# Nanobody substitutions against a DUF2190 protein

The target is a DUF2190 domain-containing protein from the Bacteroidota/Chlorobiota group.

Target sequence: MAIPSKTFQPTLTLTIKATMDLPAYRFVDYQGKLCDDNQKALGVCVGKWSSGSYAGIIVLGTAIVEAGGTINAGDKVASDAYGRAKVATTGEVNGRALNSANIGEFVRILLVP

Starting nanobody binder, numbered sequentially along the chain: QVQLVESGGGLVQAGGSLRLSCGASGTTSSIYLMGWYRQASGKQRELVASINDDGRANYADSVKGRFTISRDNAKNTVYLQMNSLKPEDTAVYYCKALTVSGYSADDYWGQGTQVTVSS

Predicted structure:
Amino acid sequence: MAIPSKTFQPTLTLTIKATMDLPAYRFVDYQGKLCDDNQKALGVCVGKWSSGSYAGIIVLGTAIVEAGGTINAGDKVASDAYGRAKVATTGEVNGRALNSANIGEFVRILLVP
Amino acid sequence: QVQLVESGGGLVQAGGSLRLSCGASGTTSSIYLMGWYRQASGKQRELVASINDDGRANYADSVKGRFTISRDNAKNTVYLQMNSLKPEDTAVYYCKALTVSGYSADDYWGQGTQVTVSS
Repeated sequence: MAIPSKTFQPTLTLTIKATMDLPAYRFVDYQGKLCDDNQKALGVCVGKWSSGSYAGIIVLGTAIVEAGGTINAGDKVASDAYGRAKVATTGEVNGRALNSANIGEFVRILLVP
Repeated sequence: QVQLVESGGGLVQAGGSLRLSCGASGTTSSIYLMGWYRQASGKQRELVASINDDGRANYADSVKGRFTISRDNAKNTVYLQMNSLKPEDTAVYYCKALTVSGYSADDYWGQGTQVTVSS
């Protein structure tokens, strides 16, 4: 039978100051903003955070990220221009996909520092 | 648990229109994404359109410009306006809701509604 849910298991979460409004389930950079296209992520925010607040960022373990395109299980994953997961080509790799997803759905990512 | 009920399917001539509705019921704290998927006989289920809780919509290339997804968060209801229907749009259309609670995300599916487009 199909697994009915996608769980994720952070092993390390850091707190950083959000320097812009952060939507949930996005890659976040080292400056507390959404990752740009192909930028190396610090990690993933799991909630919405207002600019100026101190956001919880999953930096190790697994996390869910909104897909910005089609991803297949096993793909190397990078950030798109809005901090969503996309298939990595030549840029920074933020992790590996543990499931397949369509745009707007969640992909569970094994994070790679 | 979330239950999804689709309505609005049926038989329509090519070039015609249909509007699908899907209402979500049950106790839920967050429905992150609602959407429509379709499965034609002998084919894999494919995304048609989806819309998240802040109104961002996604469309399959095959339906862009013809279909419009919308969502009423107060009613937990998603709509698909299907215009300029083609025989290739014939399929069972399934509603999907994607929920989040804690460290878990869950998919819920409706039972489907048949759309048949005759030439």

All structures and changes in binding described here are computed predictions, unconfirmed by experiment.

## Contacts from the three binding loops

What happens when the binder changes L to I at position 33, in CDR1, and N to Y at position 58, in CDR2? L33 rests on target G104 and E105, and N58 on target I103.

The mutant ranks far worse, so the starting design remains the incumbent, the best so far. No reliable binding pose emerges. Isoleucine branches closer to the backbone than leucine and tyrosine adds bulk, so either might disturb the fit.

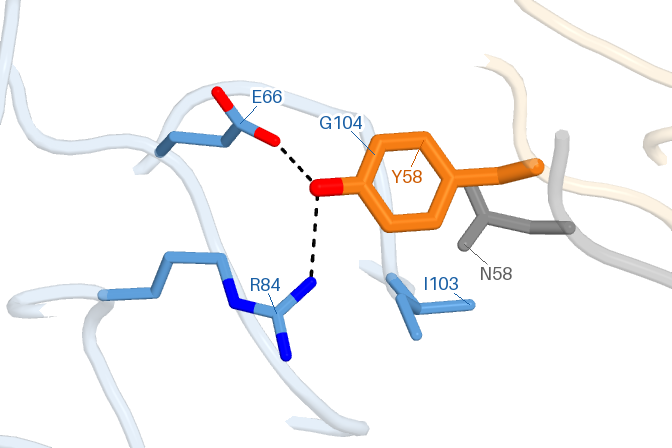
N to Y at position 58 near target E66, R84, I103 and G104, with the old side chain gray, the new one orange and target residues blue. These views use one predicted model apiece and draw its polar contacts as dashes; the text follows the consensus of the predictions, so the two can differ.

How does CDR3 respond to Y to Q at position 103 and S to Y at position 104? Binder Y103 lies against target F8 and P10 and forms a backbone hydrogen bond with F8. Binder S104 only grazes target residues 5 to 8.

This pair is predicted to be helpful and becomes the incumbent. The pose shifts: Q103 meets target I58 and hydrogen-bonds to the backbone of target I64, while its own backbone bonds to target R108. Binder G102 gains a backbone bond to target Y25, and two polar links to target K6 disappear. Y104 finds no lasting partner, so the benefit may come from reseating the loop.

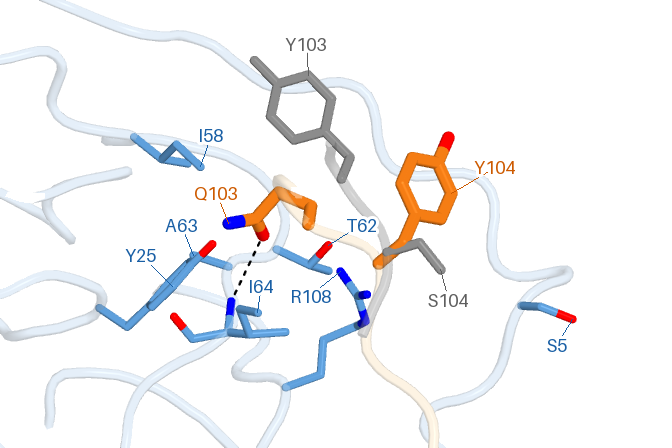
Y to Q at position 103 and S to Y at position 104, with target Y25, I58, I64 and R108.

What follows from N to Y at position 58, L to I at position 98 and A to Y at position 105? Binder N58 touches target I103, L98 lies on target E105 and F106, and A105 hardly reaches F106.

The mutant ranks better, and all three substitutions are carried forward. In another shifted pose, Y58 hydrogen-bonds to target E66 and R84 and covers target I103 and G104, while I98 keeps leucine's partners. Y105 spreads across target K6, T7, F8, I64 and F106, with a backbone bond to K6. Binder Q103 moves over to target T7 and F8. The larger rings probably fill unused space, though credit cannot be divided. Y58 fits here, which casts suspicion on I33 in the first mutant.

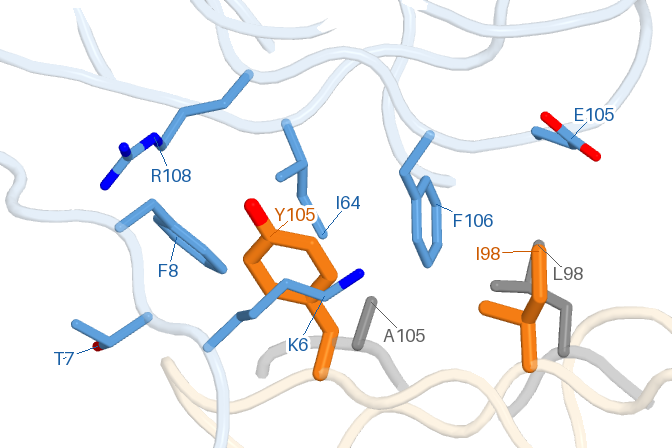
A to Y at position 105 and L to I at position 98, with target K6, F8, I64, E105 and F106.

## CDR3 and its surroundings

What is the effect of D to F at position 53, in CDR2, with Y to R at position 105? Binder D53 merely brushes target K48, whereas Y105 lies across target residues 6 to 8, I64 and F106.

The pair is predicted to be very harmful and is discarded. F53 has no stable contact. R105 forms hydrogen bonds with target S5 and F106 but packs only against F106. A flexible, charged chain seems a poor substitute for a ring on this partly hydrophobic surface.

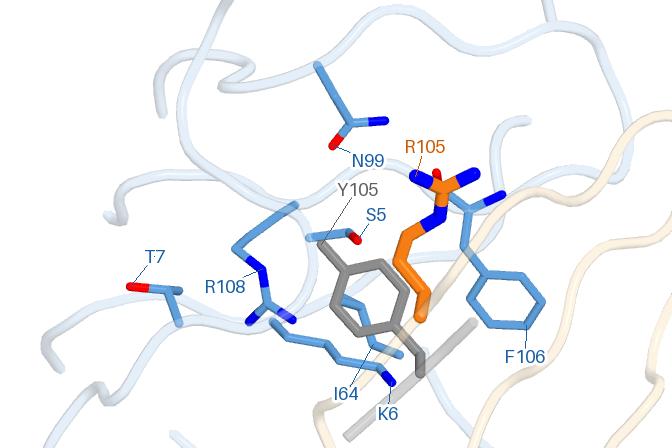
Y to R at position 105, with target S5, K6, I64 and F106.

Consider R to N at position 56, I to G at position 98 and V to Y at position 100. Binder R56 forms a salt bridge with target E66, close to the positive target residues R26 and R84. I98 touches target E105 and F106, and V100 touches target Y25 and F106. How does this combination fare?

It ranks far below the incumbent, with no dependable pose. Asparagine cannot form the salt bridge, glycine removes a packing side chain, and tyrosine may crowd valine's site. Any of these could be responsible.

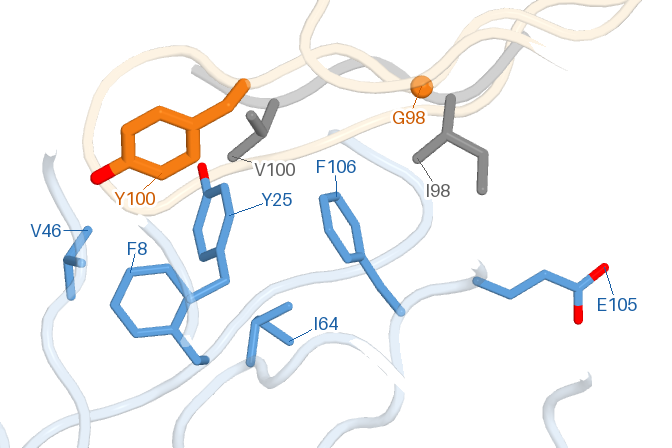
V to Y at position 100 and I to G at position 98, with target Y25, E105 and F106.

What about G to I at position 102 and Y to I at position 105? Binder G102 makes only glancing contact with target F8, while Y105 bridges target residues 6 to 8, I64 and F106.

A large predicted loss leaves the incumbent in place. I102 only skims its neighbours. I105 touches target I64, F106 and V107 but gives up residues 6 to 8. Hydrophobicity alone may be insufficient at 105, and replacing glycine could also restrict the loop.

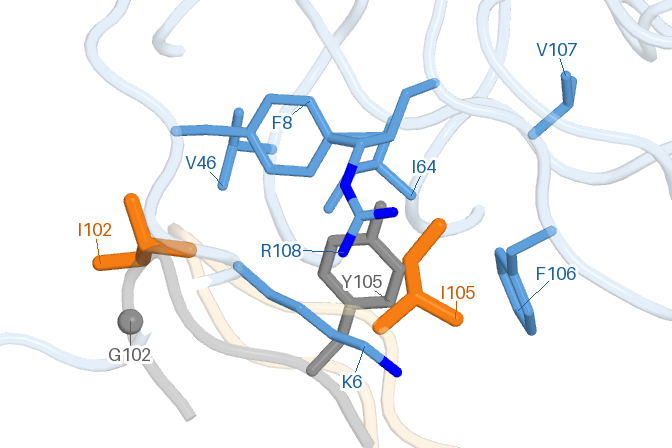
Y to I at position 105 and G to I at position 102, with target F8, V46, I64, F106 and V107.

How do D to G at position 53 and Q to S at position 103 compare with the incumbent? Binder D53 is barely within reach of target K48. Q103 bonds through its backbone to target T7 and F8 and rests on F8 and P10.

The mutant ranks worse and is dropped. G53 makes no steady contact, and S103 has only a backbone bond to target R108. Binder Y105 also loses its bond to target K6. Serine is probably too short to reproduce glutamine's packing.

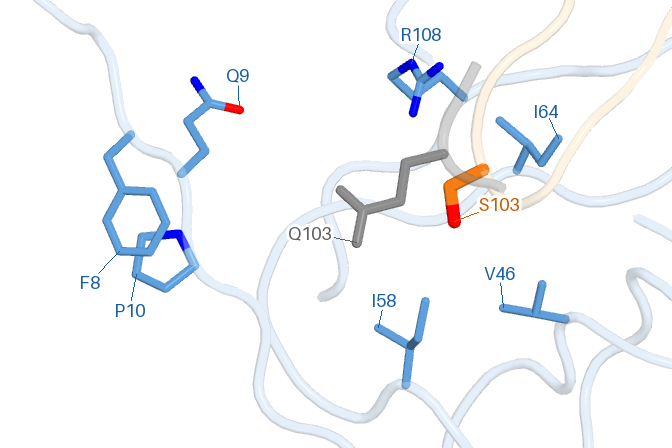
Q to S at position 103, with target F8, P10 and R108.

What results from L to R at position 33 and Y to T at position 105? Binder L33 covers target G104 and E105, and Y105 covers target residues 6 to 8, I64 and F106.

These substitutions are predicted to be strongly harmful, and neither is kept. The binder has no convincing pose. Although target E105 might seem to invite arginine, binder K96 already pairs with it in the starting design. Threonine also offers much less surface than tyrosine, so the cause remains unresolved.

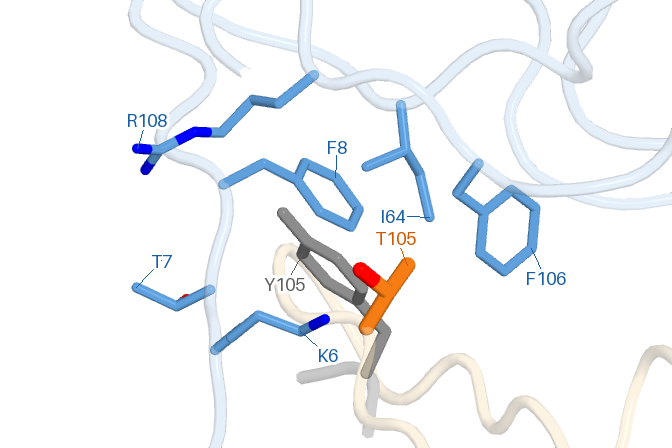
Y to T at position 105, overlaid on the incumbent's pose, with target K6, F8, I64 and F106.

Where do Q to L at position 103 and Y to W at position 104 lead? Binder Q103 engages target T7, F8 and P10, and Y104 now leans on target S5 and T7.

The incumbent stays, as the mutant ranks worse. L103 contacts target P10 and V46 without the former backbone bonds. W104 touches target K6, while binder Y105 loses its hold on K6 and T7. The added hydrophobic contacts may come at the expense of the loop's alignment.

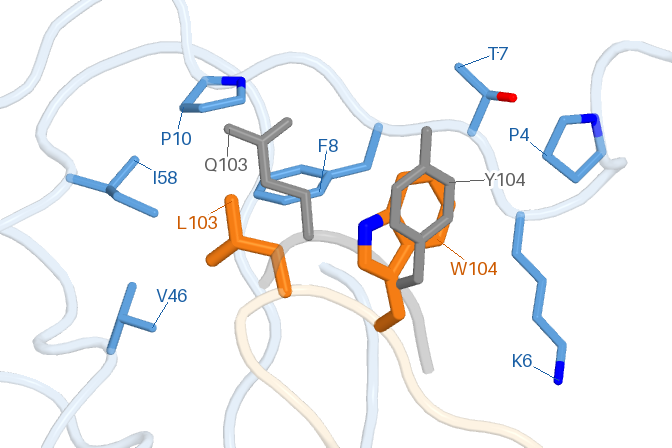
Q to L at position 103 and Y to W at position 104, with target K6, T7, F8, P10 and V46.

## Around target E66

What comes of Y to F at position 32, in CDR1, and Y to G at position 104? Binder Y32 hydrogen-bonds to target E66 and sits against Y25 and F106. Y104 touches target S5 and T7.

The predicted effect is very harmful, so both tyrosines stay. F32 lacks the hydroxyl needed for the E66 bond and keeps only target F106. Binder G104 scarcely touches anything, and binder Y105 loses target T7 and F8. A lost polar anchor and a looser CDR3 could both contribute.

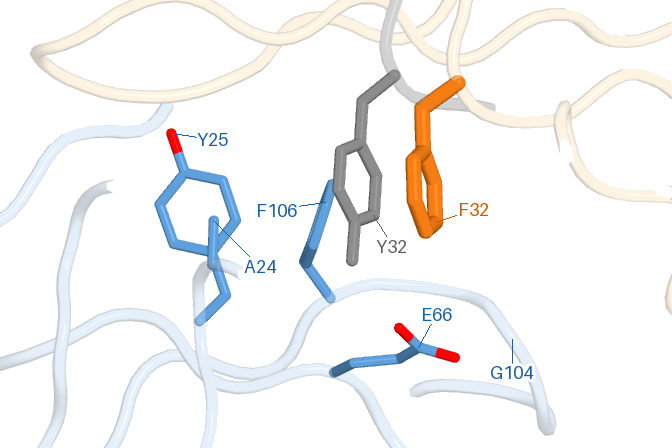
Y to F at position 32, with target Y25, E66 and F106.

How does the binder take Y to P at position 32 and Y to F at position 58? Both tyrosines hydrogen-bond to target E66. Y32 also touches target Y25 and F106, while Y58 bonds to target R84 and lies on I103 and G104.

This mutant ranks much worse and is set aside. P32 still meets target Y25 and F106, but F58 has no persistent contact. Neither side chain can bond to E66, which again suggests that polar partners matter there, although proline may also distort CDR1.

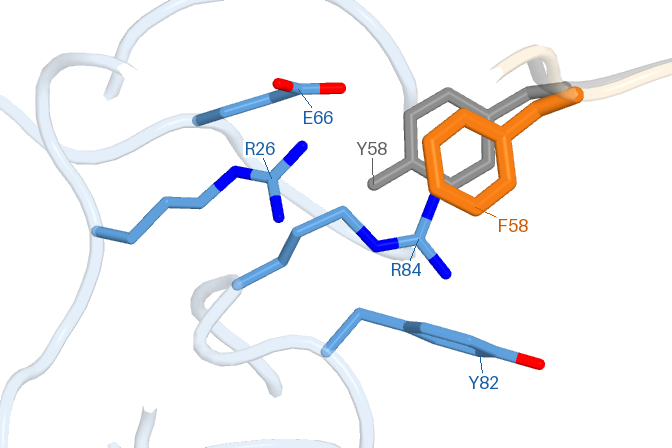
Y to F at position 58, with the old binder overlaid on the new pose and target R26, E66, Y82 and R84 drawn.

## Around target F106

What do I to E at position 98 and Y to F at position 105 do? Binder I98 rests on target E105 and F106. Y105 spans target residues 6 to 8, I64 and F106.

Together they are predicted to be harmful and are not retained. F105 preserves the backbone bond to target K6 and all the packing except T7. E98 bonds to the backbone of target F106 but no longer packs against that residue, and it places a negative charge beside target E105. That makes E98 the likelier cause.

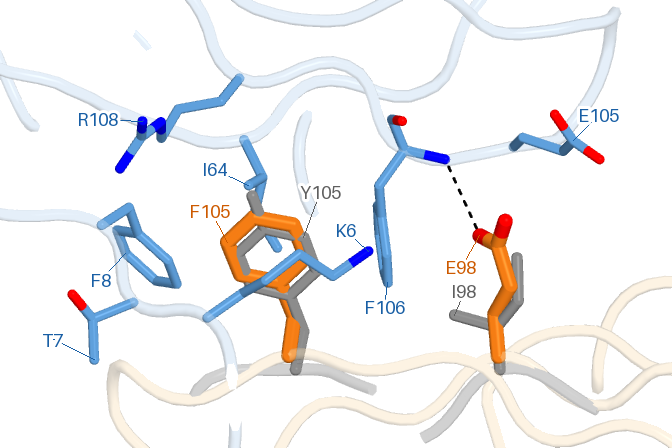
Y to F at position 105 and I to E at position 98, with target K6, F8, I64, E105 and F106.

What if the binder takes R to M at position 56 and Y to K at position 105? R56 pairs with target E66 near R26 and R84, while Y105 contacts target residues 6 to 8, I64 and F106.

The result ranks far worse than the incumbent, which stands. M56 has no steady partner. K105 lies along target I64, F106 and V107 and bonds to N99, but both it and binder Q103 let go of target F8. Relief from like charges at 56 apparently cannot offset losing the salt bridge and the ring together.

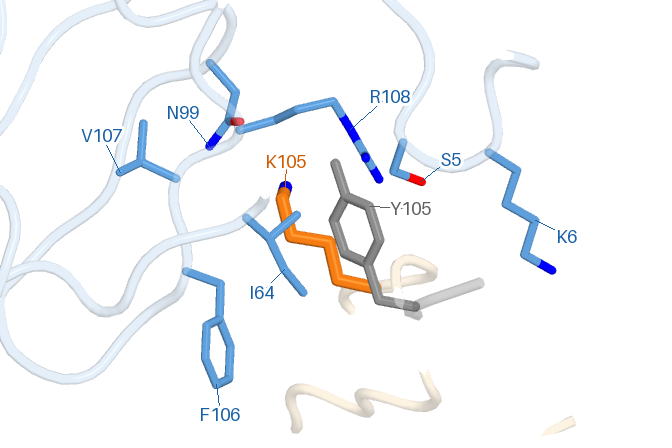
Y to K at position 105, with target I64, N99, F106 and V107.

How do Y to Q at position 105 and D to I at position 107 play out? Binder Y105 packs from target K6 across to F106, and D107 forms a salt bridge with K6 in the incumbent.

The pair ranks worse and goes no further. Q105 makes only a hydrogen bond to the backbone of target F106, and I107 finds no regular contact. The loss of broad packing and of a charge pair plausibly accounts for the decline.

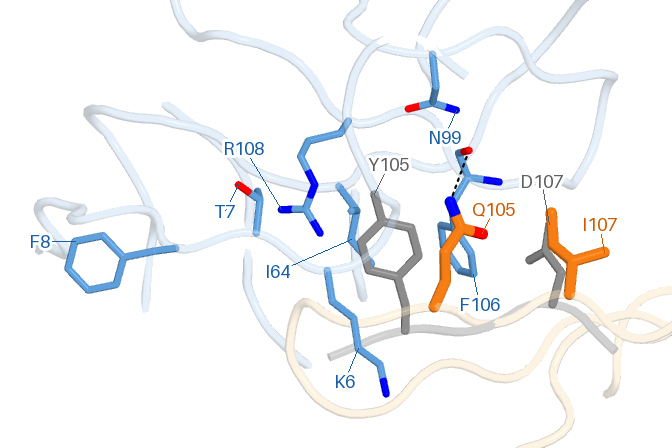
Y to Q at position 105 and D to I at position 107, with target K6, I64 and F106.

What is the outcome of L to Y at position 33 and Y to W at position 105? Binder L33 sits on target G104 and E105. Y105 touches target residues 6 to 8, I64 and F106, with a backbone bond to K6.

The substitutions are predicted to be helpful, giving a new incumbent. Y33 keeps leucine's partners. W105 leaves residues 6 to 8 and settles against target I64, N99, F106 and R108, while binder Q103 returns to target I58 and I64. The K6 backbone bond thus appears dispensable. Broad rings may cover these surfaces more fully, but neither substitution is tested alone.

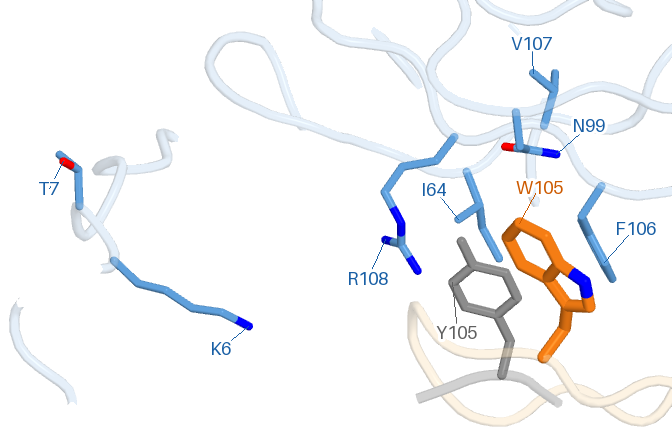
Y to W at position 105, with target I64, N99, F106 and R108.

What happens with Y to R at position 58, V to A at position 100 and W to A at position 105? Binder Y58 now rests on target I103, V100 on target Y25 and F106, and W105 on target I64, N99, F106 and R108.

The mutant ranks far worse and is rejected. R58 keeps I103 and gains a salt bridge with target E66, but approaches the like charge of target R84. A100 retains valine's partners, whereas A105 keeps only F106. Lost packing probably outweighs the new charge pair.

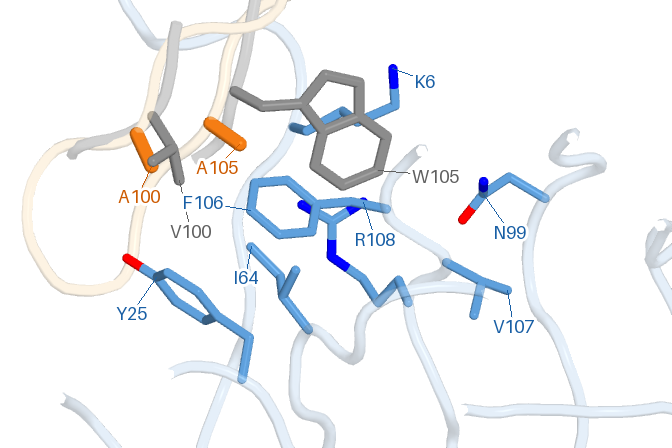
W to A at position 105 and V to A at position 100, with target Y25, I64, N99, F106 and R108.

## What this target wants from a binder

The best design overall carries Y33, Y58, I98, Q103, Y104 and W105. It ranks far better than the start, and its interface is predicted with confidence.

Final sequence: QVQLVESGGGLVQAGGSLRLSCGASGTTSSIYYMGWYRQASGKQRELVASINDDGRAYYADSVKGRFTISRDNAKNTVYLQMNSLKPEDTAVYYCKAITVSGQYWDDYWGQGTQVTVSS

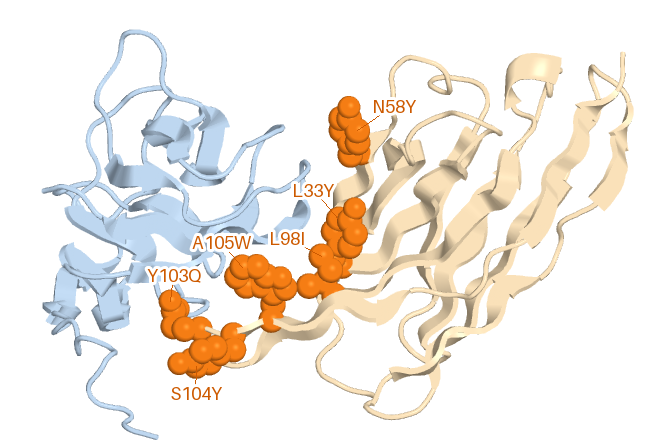
The final complex, with the target pale blue, the binder pale orange and side chains that differ from the start as orange spheres.

The predictions favor surrounding target F106 with binder Y32, I98, V100 and a large aromatic residue at 105, where tryptophan also reaches target I64, N99 and R108. They favor tyrosines at binder positions 33 and 58 to cover target residues 103 to 105.

Both target glutamates have polar partners in the preferred design: binder Y32 and R56 for E66, and binder Y37 and K96 for E105. In CDR3, G102 and Q103 supply hydrogen bonds to target Y25, I64 and R108. Binder Y104 is retained but has no steady contact in the final pose.

The predictions disfavor small, aliphatic or charged residues at binder position 105, an acid or glycine at 98, and removal of the groups that bond to target E66. Because every mutant combines substitutions, these preferences are inferred from patterns across them.